# Side-chain swaps in an antibody Fv against an archaeal cupin

The target is a cupin type-2 domain-containing protein from unclassified Candidatus Bathyarchaeota.

Target sequence: MDTEEMTMFEGVWGEMHVEYDIFKKRFDVTPLLKGLPNDRDPCPHWGIVLKGQVTMMVGGKKEIVKAGDAYYAPPGHSGIFEAGTELWEFSPNDKLKKSMEVMMRNMEAMSKKK

Starting Fv, with the heavy and light chains each numbered sequentially: VH: QVQLVQSGAEVKKPGASVKVSCKASGYNFKYHPLHWVRQAPGQGLEWMGETYIIFNFDTYNEKFKGKATMTRDTSTSTAYMELSSLRSEDTAVYYCTILGLYYKALVYWGQGTLVTVSS VL: DIVMTQTPLSLSVTPGQPASISCRSSQSLYDEYWGTYLEWYLQKPGQSPKLLIYKVSNRFSGVPDRFSGSGSGTDFTLKISRVEAEDVGVYYCFQSQYSIPTFGQGTKLEIK

All structures and binding effects here are computed rather than measured, so they may be mistaken.

## Target K98 and the heavy CDR-H2 loop

The thing to know about light Y37F is that it leaves the predicted interaction with the target about the same. Either ring rests against target K98, which suggests the hydroxyl adds little. The starting design remains the incumbent, the best so far.

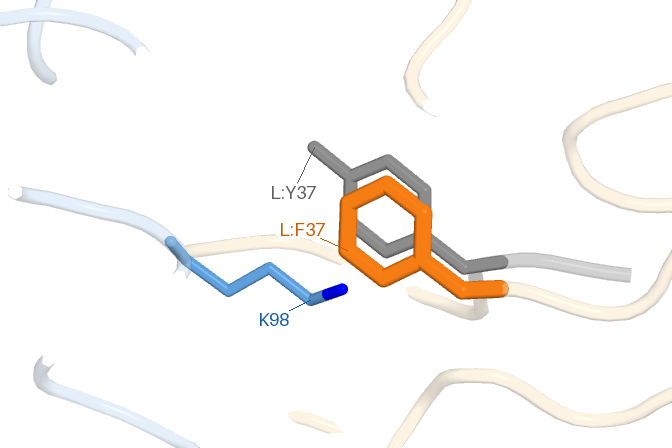
Light Y37F beside target K98, with the old side chain in gray, the new one in orange and target residues in blue. In every panel, a dashed line is a polar contact in that particular model; a bond that most other predictions lack is treated as absent in the text.

Next is heavy F55H. This mutant is predicted to bind more strongly than the incumbent. The phenylalanine lies against target M1, M100, M104 and M107. Histidine gives up M107, keeps the other methionines and hydrogen-bonds to target E10, while neighboring heavy N56 also forms hydrogen bonds with E10.

A polar ring plausibly suits this border between methionines and an acid. The swap carries forward, even though heavy I54 loses target M104, heavy F57 loses target E10, and light S99 loses its hydrogen bond to target N93.

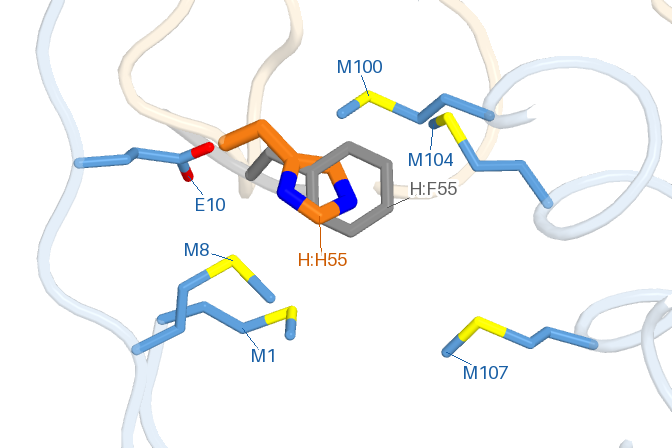
Heavy F55H with target M1, M8, E10, M100, M104 and M107.

Following heavy Y52H and heavy T59D, the target is expected to be bound far worse than by the incumbent. In the incumbent, heavy Y52 sits among target K97, M100, E101 and M104 and hydrogen-bonds to E101, while heavy T59 hydrogen-bonds to K97. The mutant yields no reliable complex, so there are no new contacts to read. Histidine may be too short to do the tyrosine's job, but either swap could be responsible.

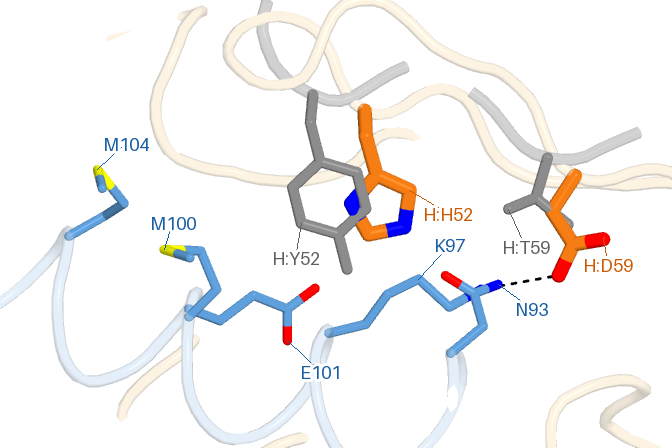
Heavy Y52H and T59D with target N93, K97, M100, E101 and M104.

The thing to know about heavy Y52K with light Q97G is that the pair greatly weakens the predicted interaction. Again, no dependable docking emerges. Lysine might pair with target E101, but it lacks the broad ring and brings positive charge near target K97. Light Q97 bonds to target K98 through its backbone, which glycine retains but could loosen. The two effects cannot be separated.

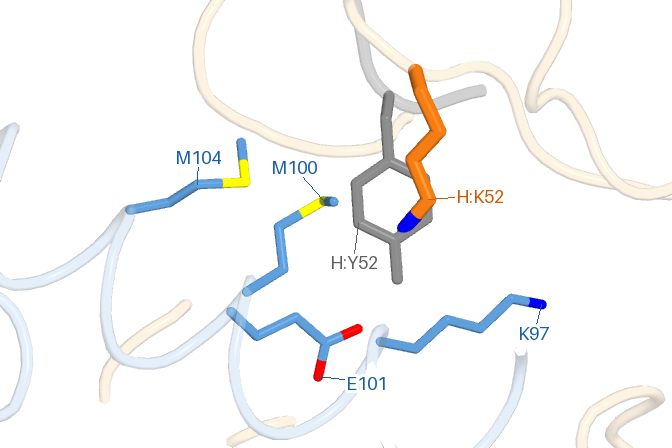
Heavy Y52K, laid onto the earlier design's pose, with target K97, M100, E101 and M104.

## Heavy-chain contacts with the helical face and strands

Now take heavy Y31F. This mutant is predicted to bind about as strongly as the incumbent. Phenylalanine covers target M107 and E108 just as tyrosine does, so the hydroxyl looks dispensable. The incumbent keeps its tyrosine.

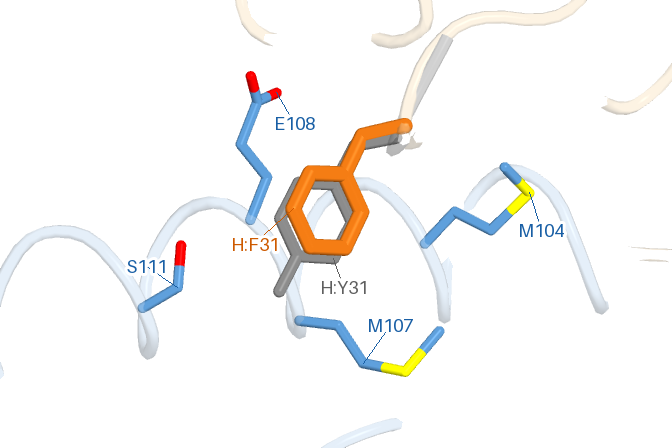
Heavy Y31F with target M104, M107, E108 and S111.

Following heavy Y31K and heavy Y52I, the target is expected to be bound much worse than by the incumbent. The mutant cannot be placed on it with confidence. Both rings against the helical face are gone, and isoleucine cannot hydrogen-bond to target E101. Every mutant lacking heavy Y52 has fared badly, though always with a second swap, so the case for that tyrosine is circumstantial.

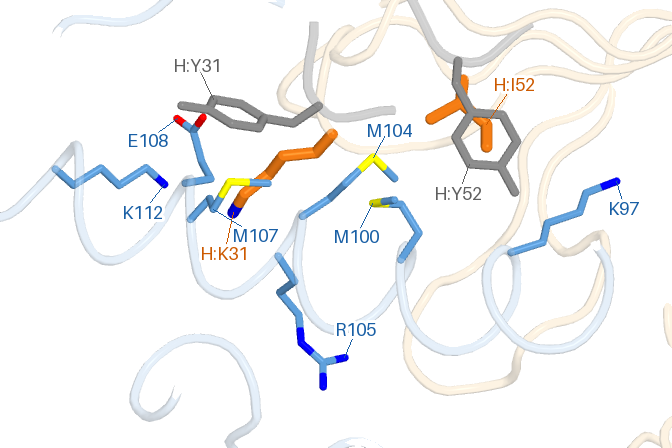
Heavy Y31K and Y52I with target K97, M100, M104, R105, M107, E108 and K112.

The thing to know about heavy L101T with light Q97D is that the pair leaves predicted binding roughly unchanged. The leucine lies across target E101, M104 and R105, whereas threonine only grazes R105. The aspartate keeps the backbone hydrogen bond to target K98 and adds a salt bridge to it. Elsewhere, hydrogen bonds disappear between heavy Y52 and target E101, and between heavy K104 and the target K98 backbone. The new charge pair may offset these losses, but neither swap is tested alone, and neither is kept.

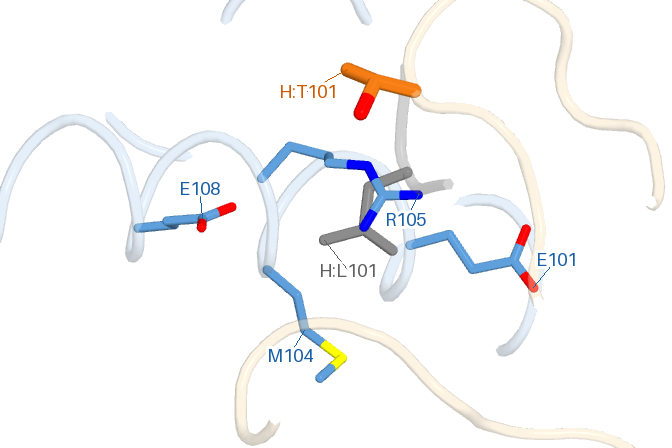
Heavy L101T with target E101, M104, R105 and E108.

Next comes heavy F57L. This mutant is predicted to bind more tightly than the incumbent and takes its place. By this stage the phenylalanine touches target V12, H17, N93, L96, K97 and M100. Leucine settles instead on the strand at target E10, G11 and V12. Heavy I54 regains target M104, while heavy N56 lets go of target E10.

A smaller hydrophobic side chain may let the loop sit more comfortably against the strand, though the contacts alone do not explain the gain.

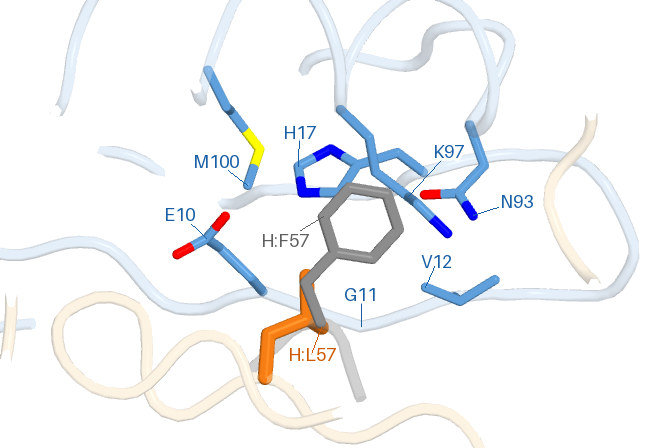
Heavy F57L with target E10, G11, V12, H17, N93, K97 and M100.

## CDR-H1 and the surrounding loops

Following heavy Y31G, the target is expected to be bound far worse than by the incumbent. No credible binding geometry is found. Glycine leaves nothing to cover target M107 and E108 and makes the loop more flexible. Since phenylalanine is tolerated, the ring is probably what matters.

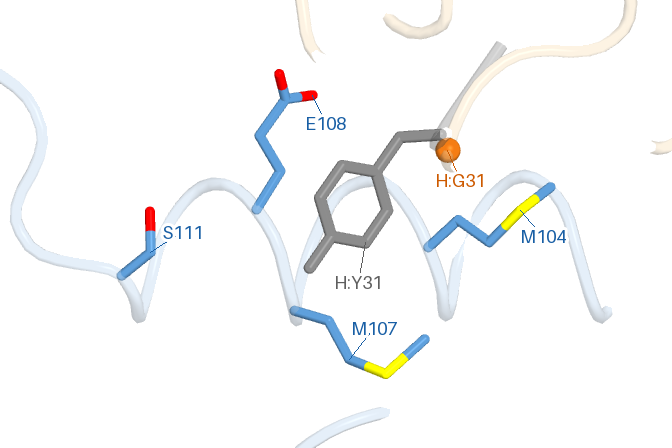
Heavy Y31G with target M104, M107, E108 and S111.

The thing to know about heavy Y31T with light Y33F is that the pair sharply weakens the predicted interaction. The modelled complex is too uncertain to inspect. Light Y33 normally lies against target P42 and P75, and phenylalanine could in principle do likewise. That makes the missing ring at heavy 31 the likelier cause, although the light swap is not cleared.

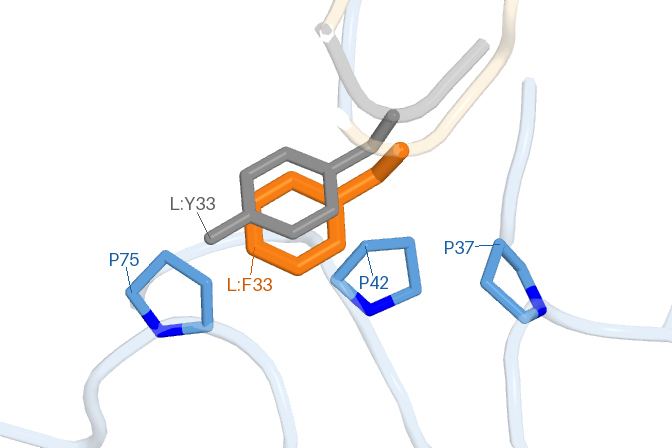
Light Y33F with target P37, P42 and P75.

Consider heavy Y31F with heavy I54V. This mutant is predicted to bind far more weakly than the incumbent. Heavy F31 still covers target M107 and E108, but where isoleucine nestles against target M1 and M104, valine merely brushes M1 and E10. The rest of the loop shifts too: heavy Y52 loses target M100, heavy H55 loses packing against target E10, and heavy L57 trades target G11 for H17. Heavy N56 regains a hydrogen bond to the target E10 backbone.

Y31F alone was neutral in an earlier background, so suspicion falls on I54V. Isoleucine's extra carbon may help seat the loop on the methionines.

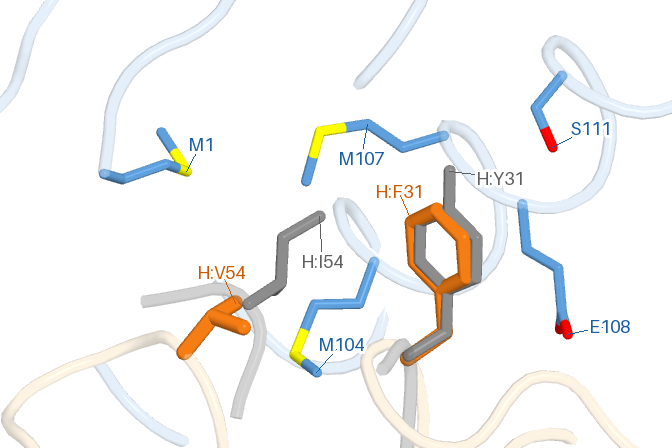
Heavy Y31F and I54V with target M1, M104, M107, E108 and S111.

Following heavy L99E, the target is expected to be bound much worse than by the incumbent. The leucine rests against target E101, and the mutant has no trustworthy placement. Putting one carboxylate beside another, in a spot that may be partly buried, probably costs both repulsion and lost hydration.

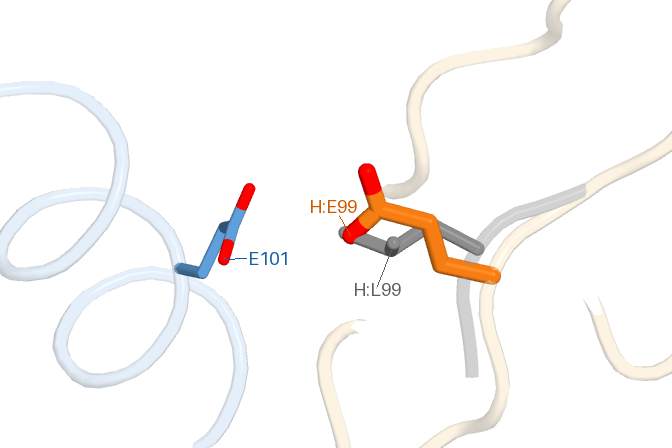
Heavy L99E, laid onto the earlier design's pose, with target E101.

The thing to know about heavy Y31N is that it severely weakens predicted binding. It too gives no convincing complex. A short polar amide presumably cannot replace a ring over target M107 and E108, which agrees with the glycine, lysine and threonine mutants.

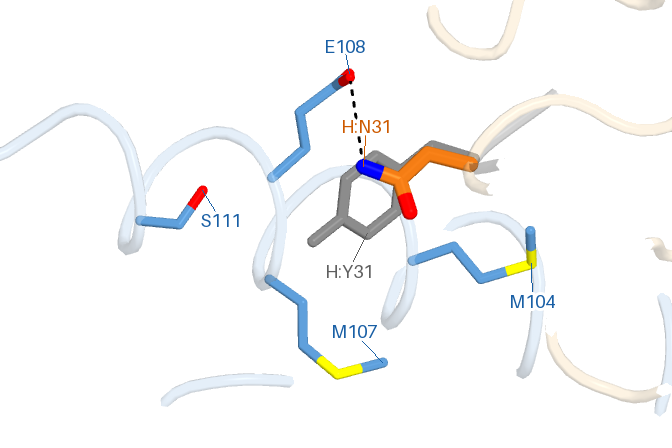
Heavy Y31N with target M104, M107, E108 and S111.

## Around target K97 and K98

Now take heavy E50L with heavy Y102T. This mutant is predicted to bind far more weakly than the incumbent, and its position on the target is unresolved. Leucine cannot make the salt bridge from heavy E50 to target K97, and threonine removes a ring that, in the incumbent, leans on target R105. Leaving the lysine without its partner is a plausible cause, but either loss could matter.

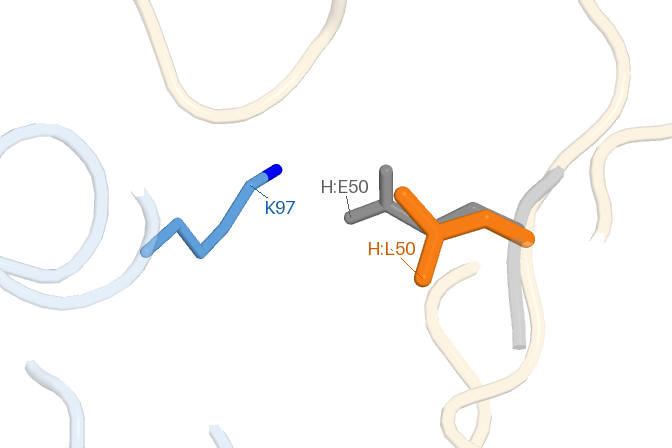
Heavy E50L, laid onto the earlier design's pose, with target K97.

Following light W34F and light Y37F, the target is expected to be bound better than by the incumbent, and both swaps carry forward. The tryptophan touches target L36, P42, K98, S99 and V102. The smaller phenylalanine keeps P42 and K98, drops the others and picks up target K95. Light F37 stays against K98.

Y37F alone was neutral in the starting design, so W34F probably drives the gain, though a joint effect is possible. The compact ring may fit better between the proline and the hydrocarbon stems of the lysines.

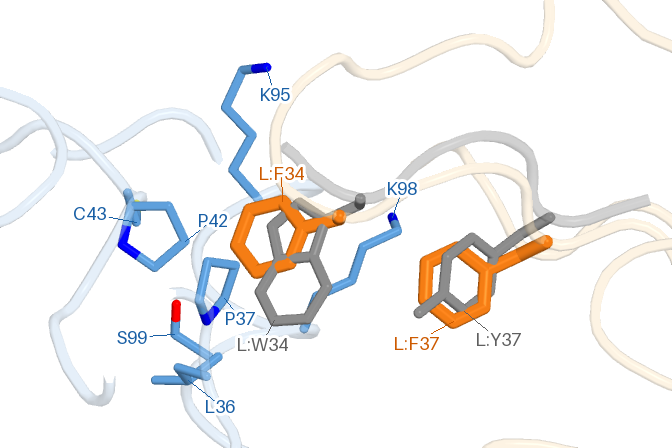
Light W34F and Y37F with target L36, P37, P42, C43, K95, K98 and S99.

## The interface as a whole

The best design overall carries heavy F55H, heavy F57L, light W34F and light Y37F. It is predicted to bind far better than the starting Fv, with a confidently modelled interface.

Final sequence: VH: QVQLVQSGAEVKKPGASVKVSCKASGYNFKYHPLHWVRQAPGQGLEWMGETYIIHNLDTYNEKFKGKATMTRDTSTSTAYMELSSLRSEDTAVYYCTILGLYYKALVYWGQGTLVTVSS VL: DIVMTQTPLSLSVTPGQPASISCRSSQSLYDEYFGTFLEWYLQKPGQSPKLLIYKVSNRFSGVPDRFSGSGSGTDFTLKISRVEAEDVGVYYCFQSQYSIPTFGQGTKLEIK

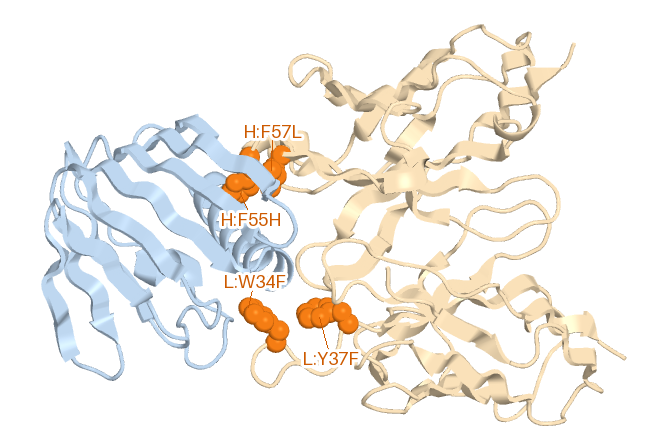
The whole final complex, with the target in pale blue, the binder in pale orange and side chains that differ from the start as orange spheres.

Along the target's helical face, the predictions favor hydrophobic cover: an aromatic ring at heavy 31 over M107 and E108, isoleucine at heavy 54 against M1 and M104, and leucine at heavy 99 beside E101. Heavy Y52 and the salt bridge from heavy E50 to target K97 look worth keeping, though both were changed only in paired swaps.

Near target E10, they favor a hydrogen-bonding histidine at heavy 55 and leucine at heavy 57. Around target K98, they favor phenylalanine at light 34, with either tyrosine or phenylalanine at light 37.

They argue against small or polar replacements for the ring at heavy 31, an acid at heavy 99 and, less directly, shortening heavy 54. Extra bulk is no guarantee either, since at heavy 57 and probably light 34 the smaller hydrophobic side chain is predicted to bind better.